# Editing an antibody Fv against a Thermincola PASTA domain

A loop lysine stood out at this site, its positive charge set between an acidic helix and the largely nonpolar side chains of neighbouring strands. The target was a PASTA domain-containing protein from Thermincola, possibly just one domain of it. None of these binders was made or assayed, and all structures and outcomes were computed.

Target sequence: MHGGTAKDLPDLIGFDINEALETLDRLGYKVKEVQVTKPIFATEPIGGAKVVRLKPVGDNLLQVVVAYQDYLKGGA

Starting Fv: VH: EVKLVESEGGLVQPGSSMKFSCTASGFTFSDYDMAWVRQVPGKGLEWVANINKDGSLKDYLDSLKSRFIISRDNAKNILYLQMSSLKSEDTATYYCARIVKLRVFGYWGQGTTLTVSS VL: DIVMTQSQKFMSTSVGDRVSVTCKASQNIFSFLAWYQQKPGQSPKALIYSASNRLSGVPDRFTGSGSGTDFTLTINNVQSEDLAYFCQQTLGYVLTFGGGTKLEIK

Backbone model:
Amino acid sequence: MHGGTAKDLPDLIGFDINEALETLDRLGYKVKEVQVTKPIFATEPIGGAKVVRLKPVGDNLLQVVVAYQDYLKGGA
Amino acid sequence: EVKLVESEGGLVQPGSSMKFSCTASGFTFSDYDMAWVRQVPGKGLEWVANINKDGSLKDYLDSLKSRFIISRDNAKNILYLQMSSLKSEDTATYYCARIVKLRVFGYWGQGTTLTVSS
Amino acid sequence: DIVMTQSQKFMSTSVGDRVSVTCKASQNIFSFLAWYQQKPGQSPKALIYSASNRLSGVPDRFTGSGSGTDFTLTINNVQSEDLAYFCQQTLGYVLTFGGGTKLEIK
């Protein structure tokens, strides 16, 4: 029984998070968490969230990192 | 017709062990991920465990992981839940469920009640 | 763990009404939310997956909406039985349910 590794992972970088998670579900992967990353001083997201990294953390268990396409900028 | 039938429940004392079975019919059992979900009287639903179609991957609610074991026998079309070191908070109706997609529980058995009491 | 909150435990309504059952997640779950119906003395029945998609055989009087943290199940033409509705997040490893909303039919 083997979980995914970086080089065995499906090529989902740049995919919308909803499509990516549906694909991961079909392939038998589970998600430990989805971590949102954002620019410093960003406030409100604009648009959809895209996958920027998949990290294996167990047998078929992944941490998914996403970023929104854009943000409203707050003050510095 | 998808049918899931849990084994008879019971009344047990704290510290006891119990094993539930769930007999599946009306579908190809080995093609589907399965789950146990429980409902505490007067409260909402609580996920217990999932098992993938060939039994190679098992997921548990963290608080139950040391005491509960999900398993399946694809030759007999039976899902199991082995429970040990039972506590009063394990009192609930336990449901066998078939996962349809995105870990949504599309088909449920009728439920079986475990009561853990002195 | 992701906490799912259904702040209205009971709602009074009448047959034929439109009602909205709400559910709030403790963190962004995108669209990974399901809705279930449970009639008294019966097991749950799945209605909606991915926030807004009806499962096969579910009448279109059930409509799911929302994304992120705030979700709504809208029920048109409420039927005569007392019913409970539960939300479930499907994003996290630990699957969690809301506490439920029970419709009281007058």
């Amino acid at each position: 029984m083997h979980g995914g590794t970086a080089k065995d992972l499906p090529d989902l970088i740049g995919f919308d998070i909803n499509e990516a998670l549906e694909t991961l579900d079909r392939l038998g992967y589970k998600v430990k968490e989805v971590q949102v990353t954002k620019p410093i001083f960003a406030t409100e997201p604009i648009g959809g969230a895209k996958v920027v990294r998949l990290k294996p953390v167990g047998d078929n268990l992944l941490q998914v990192v996403v970023a929104y396409q854009d943000y409203l900028k707050g003050g510095a | 017709e998808v049918k899931l039938v849990e084994s008879e429940g019971g009344l047990v004392q704290p510290g006891s062990s119990m094993k539930f079975s769930c007999t599946a019919s009306g579908f190809t059992f080995s093609d589907y991920d399965m789950a146990w979900v429980r409902q505490v009287p007067g409260k909402g639903l609580e996920w217990v465990a999932n098992i993938n179609k060939d039994g190679s991957l098992k997921d548990y609610l963290d608080s139950l992981k040391s005491r509960f074991i999900i398993s399946r026998d694809n030759a007999k079309n039976i899902l199991y839940l082995q429970m040990s070191s039972l506590k009063s908070e394990d009192t609930a109706t336990y449901y066998c469920a078939r996962i349809v997609k995105l870990r949504v529980f599309g088909y449920w058995g009728q439920g079986t009640t475990l009561t853990v009491s002195s | 763990d992701i906490v799912m909150t259904q702040s209205q435990k009971f709602m009074s309504t009448s047959v034929g009404d439109r009602v909205s059952v709400t559910c709030k997640a403790s963190q962004n779950i995108f669209s990974f939310l399901a809705w279930y119906q449970q009639k008294p003395g019966q097991s749950p029945k799945a209605l909606i997956y991915s926030a807004s998609n009806r499962l096969s055989g579910v009448p279109d009087r059930f409509t799911g909406s929302g994304s992120g943290t705030d979700f709504t199940l809208t029920i048109n033409n409420v039927q005569s039985e007392d019913l409970a509705y539960f939300c479930q997040q499907t994003l996290g490893y630990v699957l969690t349910f809301g506490g439920g909303t029970k419709l009281e039919i007058k």

Numbering runs sequentially along each chain. Binder residues are marked HC (heavy chain) or LC (light chain), and unmarked residues belong to the target. At the start, the heavy chain met that lysine, Lys30, and the helix at Glu22 and Asp25. The light chain reached from Ile17, Asn18 and Leu21 across to the strands.

## Trial 1: HC K58T and LC F32Q

HC Lys58, in CDR-H2, had no lasting target contact, while LC Phe32, in CDR-L1, lay against Asn18 and Leu21. The predicted verdict on the pair was an improved binder, which became the best design so far.

HC Thr58 also made no steady contact. LC Gln32 kept Leu21 and hydrogen-bonded to Asn18, which gained a backbone hydrogen bond with LC Ser31 too. LC Tyr93 lost its backbone bond to Val31. Pairing amide with amide plausibly helped, but neither edit was tried alone.

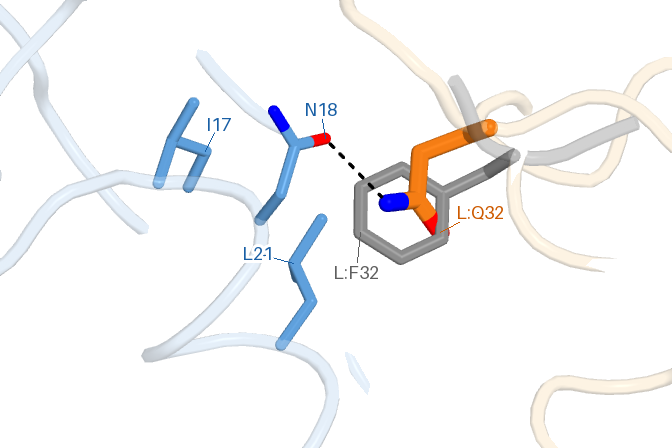
LC F32Q beside Ile17, Asn18 and Leu21, with the old side chain gray, the new one orange and target residues blue. Throughout, dashed lines are the polar contacts of just the one model drawn; only those that persist from model to model count as bonds in the text.

## Trial 2: HC K101A

HC Lys101, in CDR-H3, only grazed Asp25. The variant was predicted to be far less able to bind.

Alanine had no lasting contact, and HC Leu102 stopped packing against Asp25, although LC Leu91 gained Leu21. The lysine may have supported the loop or offered a favourable charge near the acidic helix.

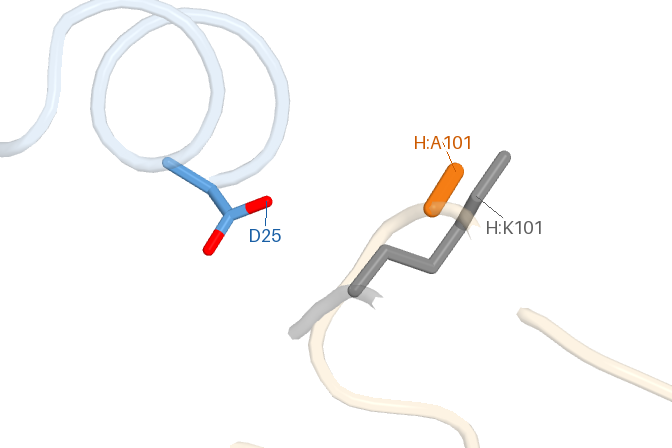
HC K101A with target Asp25.

## Trial 3: LC F30R

LC Phe30, in CDR-L1, rested on Ile17, Val34 and Ala49. Modelling placed the variant far below the best design so far.

Its position on the target could not be reliably predicted. A charged, flexible arginine was probably a poor substitute for a ring on this hydrophobic patch.

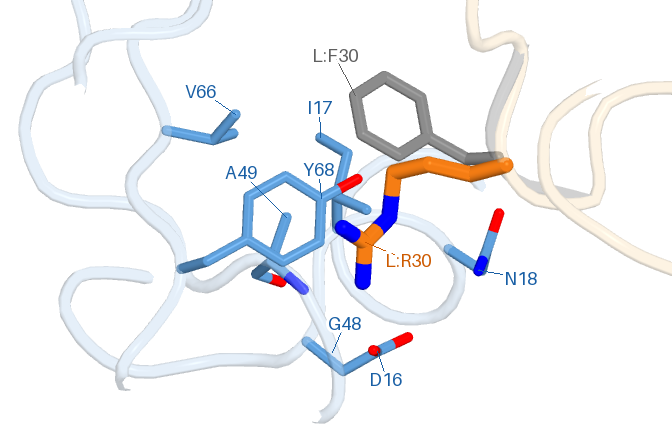
LC F30R laid onto the earlier design's pose, with Asp16, Ile17, Asn18, Gly48, Ala49, Val66 and Tyr68.

## Trial 4: HC D59N

HC Asp59, in CDR-H2, formed a salt bridge with Lys30. The edit made the Fv bind worse in the prediction.

Asparagine held no steady contact. Since it is nearly the same shape as aspartate, the missing negative charge was the likely cause.

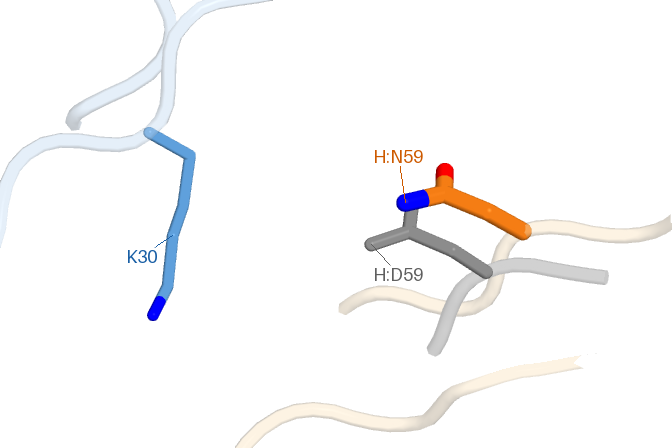
HC D59N with target Lys30.

## Trial 5: LC L91M

LC Leu91, in CDR-L3, sat against Val34. The variant's predicted binding trailed that of the best design so far.

Methionine still reached Val34, so the contacts did not explain the drop. Branched leucine may simply have fitted more snugly.

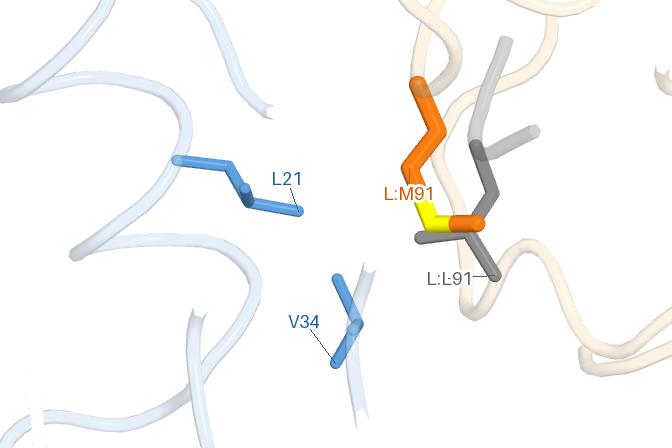
LC L91M with Leu21 and Val34.

## Trial 6: HC D59R and LC N28I

HC Asp59 paired with Lys30, and LC Asn28, in CDR-L1, hydrogen-bonded to Tyr68. The computed interface was likely worse than that of the best design so far.

HC Arg59 lost the target and LC Ile28 only brushed Tyr68, although LC Phe30 added Val36. Arginine would tend to repel Lys30, and isoleucine's side chain cannot hydrogen-bond, but their separate costs remained unknown.

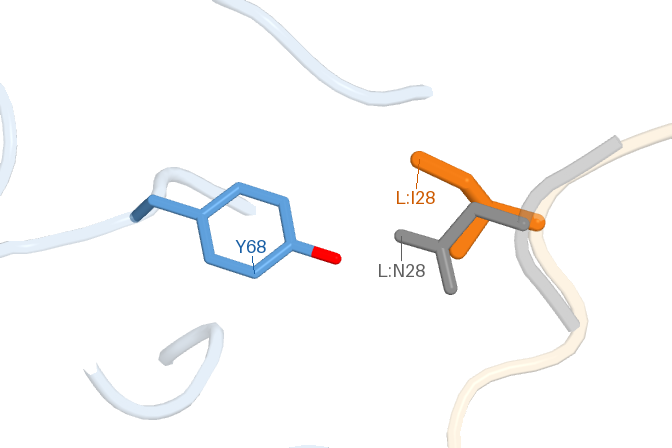
LC N28I with target Tyr68.

## Trial 7: LC Q32Y

LC Gln32 hydrogen-bonded to Asn18 and leaned on Leu21. The predicted verdict was a severely impaired binder.

No dependable binding arrangement emerged. Phenylalanine had been accommodated here at the start, so a ring alone was an unlikely explanation. Tyrosine's extra hydroxyl may have crowded the helix.

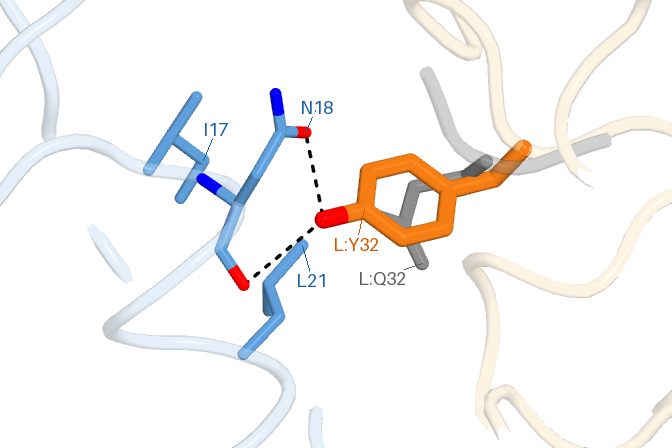
LC Q32Y with Ile17, Asn18 and Leu21.

## Trial 8: HC K101H

HC Lys101 lay at the edge of Asp25. Histidine was expected to leave the Fv less able to bind.

It made no persistent contact. The drop was smaller than with alanine, perhaps because histidine preserved some supporting bulk while lacking lysine's reach and dependable charge.

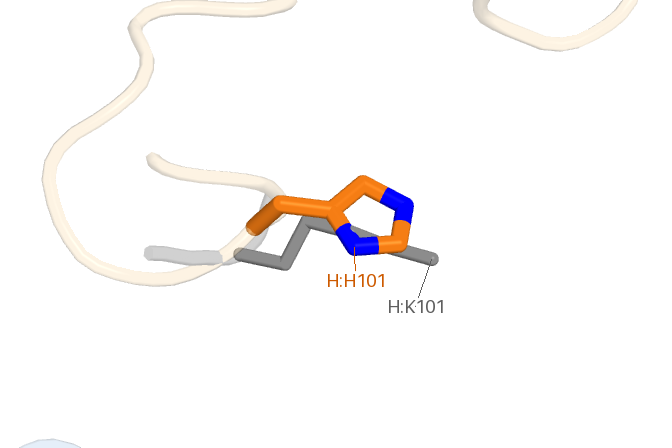
HC K101H, with the old binder laid onto the new pose and no target residue close enough to draw.

## Trial 9: HC D59H and LC Y93Q

HC Asp59 held its salt bridge to Lys30, while LC Tyr93, in CDR-L3, just reached Lys32. Modelling ranked the pair below the best design so far.

HC His59 had no steady partner, and LC Gln93 skimmed Val31, Lys32 and Leu61. Packing was lost between HC Leu102 and Asp25 and between LC Leu91 and Val34, while LC Phe30 gained Val36. The broken salt bridge probably contributed, as with asparagine, but the edits were not separated.

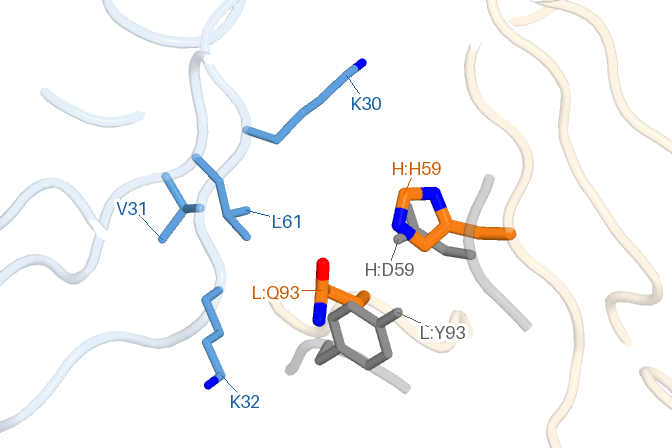
LC Y93Q and HC D59H with Lys30, Val31, Lys32 and Leu61.

## Trial 10: LC Y93G

LC Tyr93 had only its glancing contact with Lys32. Glycine made the Fv bind worse in the model.

It lay marginally against Val31. So small a change in contacts explained little, though glycine may have loosened CDR-L3.

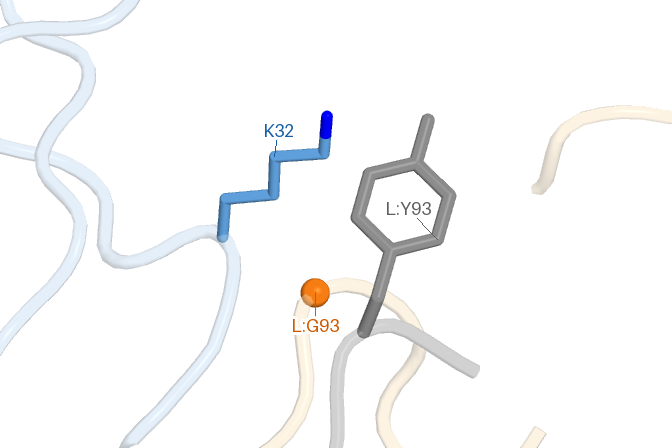
LC Y93G with target Lys32.

## Trial 11: LC N53K

LC Asn53, in CDR-L2, made faint contact with Glu22. The variant's predicted binding surpassed that of the best design so far, and the edit was carried forward.

Lysine formed a salt bridge with Glu22. Its length and positive charge apparently turned a near miss into a useful pairing with the acidic helix.

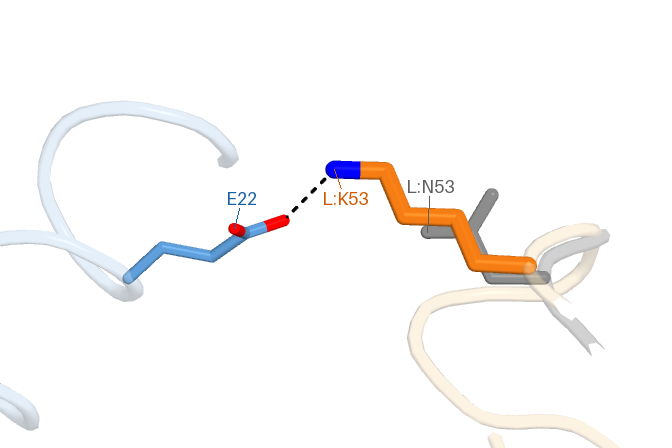
LC N53K with target Glu22.

## Trial 12: LC G92T

LC Gly92, in CDR-L3, had no stable contact with the target. The computed interface was likely better than that of the best design so far, so this edit was also kept.

Threonine settled against Lys32. Next door, LC Tyr93 now lay against Lys30 and Lys32 and recovered its backbone-to-backbone hydrogen bond with Val31. Replacing glycine with a branched residue probably steadied the loop as well as adding contact.

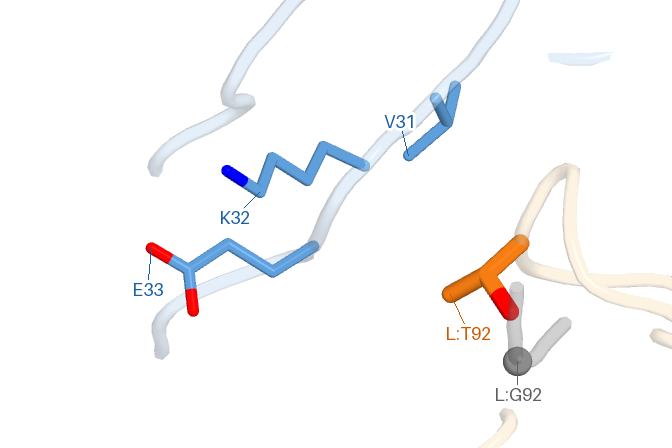
LC G92T with Val31, Lys32 and Glu33.

## Trial 13: LC F30Y

LC Phe30 now covered Ile17, Val34, Ala49 and Val66. The predicted verdict was a roughly equivalent binder, and phenylalanine stayed.

Tyrosine kept all these partners except Val66. Set beside the arginine result, this suggested that the patch suited an aromatic ring and gained nothing from a hydroxyl.

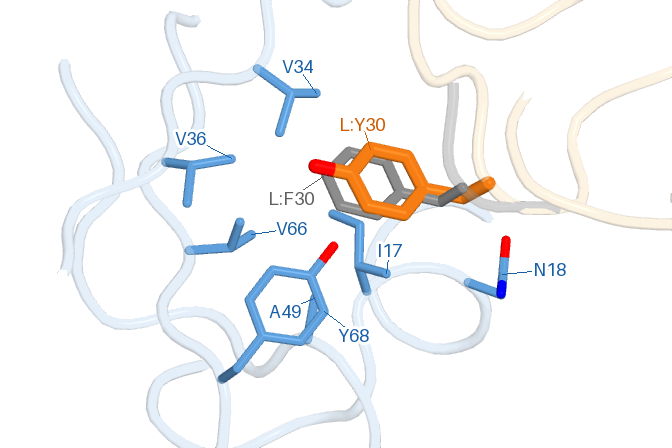
LC F30Y with Ile17, Asn18, Val34, Val36, Ala49, Val66 and Tyr68.

## Trial 14: LC T92V

LC Thr92 rested against Lys32. Valine was expected to leave the Fv about as able to bind, and it was not adopted.

It contacted both Val31 and Lys32. The shared branched shape therefore seemed to matter more than threonine's hydroxyl.

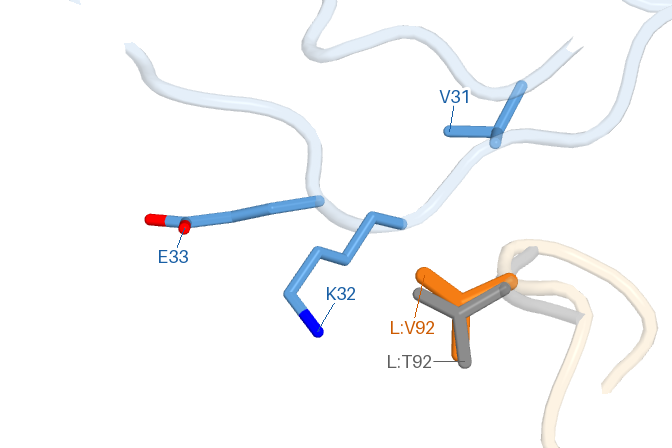
LC T92V with Val31, Lys32 and Glu33.

## Trial 15: LC Y93H

LC Tyr93 lay against Lys30, Lys32 and Leu61, with its backbone bonded to Val31. Modelling placed histidine about level with the best design so far, which was retained.

Histidine preserved all these contacts, although HC Asp59 lost its packing against Lys30. A smaller ring appeared sufficient, and the backbone bond needed no tyrosine-specific atoms.

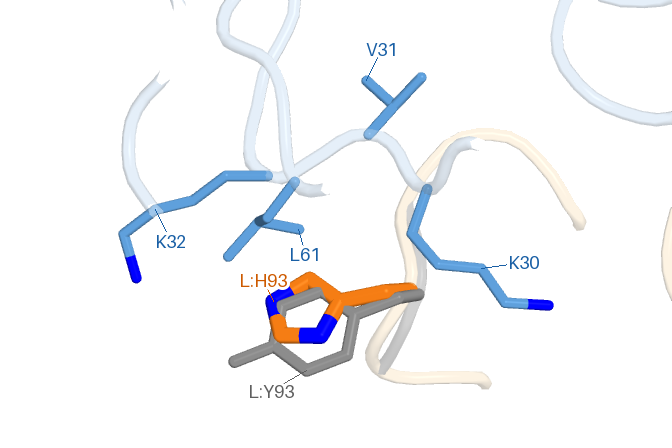
LC Y93H with Lys30, Val31, Lys32 and Leu61.

## Trial 16: HC R103G

HC Arg103, in CDR-H3, lay alongside Lys30. The edit made no real difference to predicted binding and was not kept.

Glycine only brushed Asp25. The arginine's packing may have been offset by repulsion between the two positive charges.

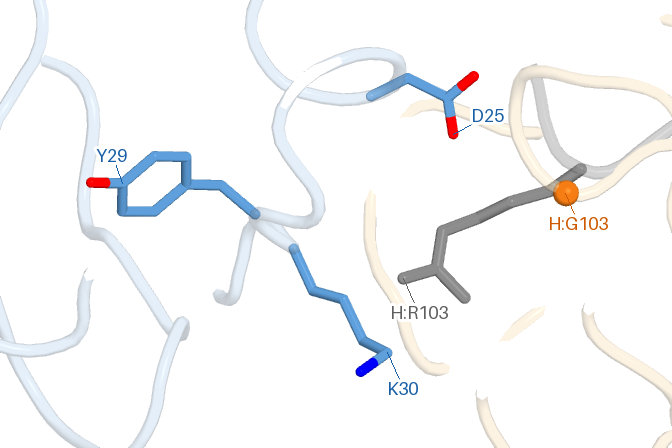
HC R103G with Asp25, Tyr29 and Lys30.

## Trial 17: HC D54A

HC Asp54, in CDR-H2, had no regular partner on the target. The variant's predicted binding resembled that of the best design so far, which stood unchanged.

Alanine found no partner either, suggesting that this position lay outside the working interface.

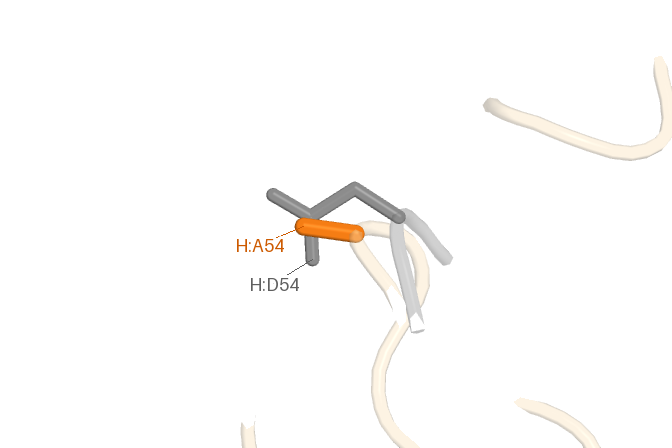
HC D54A, with no target residue near enough to draw.

## The final design

The best design overall came from trial 12 and carried HC K58T with LC F32Q, N53K and G92T. It was predicted to bind far better than the start, and its interface was modelled with confidence.

Final Fv: VH: EVKLVESEGGLVQPGSSMKFSCTASGFTFSDYDMAWVRQVPGKGLEWVANINKDGSLTDYLDSLKSRFIISRDNAKNILYLQMSSLKSEDTATYYCARIVKLRVFGYWGQGTTLTVSS VL: DIVMTQSQKFMSTSVGDRVSVTCKASQNIFSQLAWYQQKPGQSPKALIYSASKRLSGVPDRFTGSGSGTDFTLTINNVQSEDLAYFCQQTLTYVLTFGGGTKLEIK

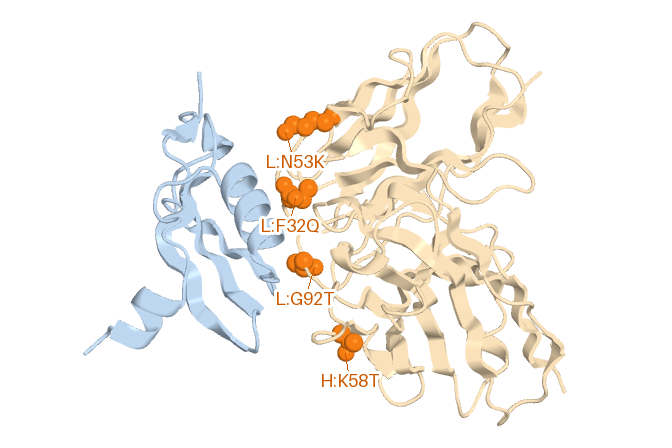
The final complex, with the target pale blue, the binder pale orange and side chains that differ from the start as orange spheres.

## What the target wanted

The predictions favoured opposite charges at both sides of the site: aspartate at HC 59 for Lys30 and lysine at LC 53 for Glu22. They also favoured keeping HC Lys101 near Asp25, beside HC Leu102, which held the helix through packing and a backbone hydrogen bond.

The hydrophobic surface suited phenylalanine or tyrosine at LC 30 and leucine at LC 91. Along Lys30 to Lys32, the models preferred threonine or valine at LC 92, followed by tyrosine or histidine with its backbone bonded to Val31. LC Gln32 and LC Asn28 supplied hydrogen bonds to Asn18 and Tyr68, though the value of each was not cleanly isolated. HC 54 and HC 103 tolerated the small residues tried.

The predictions argued most strongly against arginine at LC 30, tyrosine at LC 32 and alanine at HC 101. They also disfavoured removing the charge at HC 59, histidine at HC 101, methionine at LC 91 and glycine at LC 92 or 93.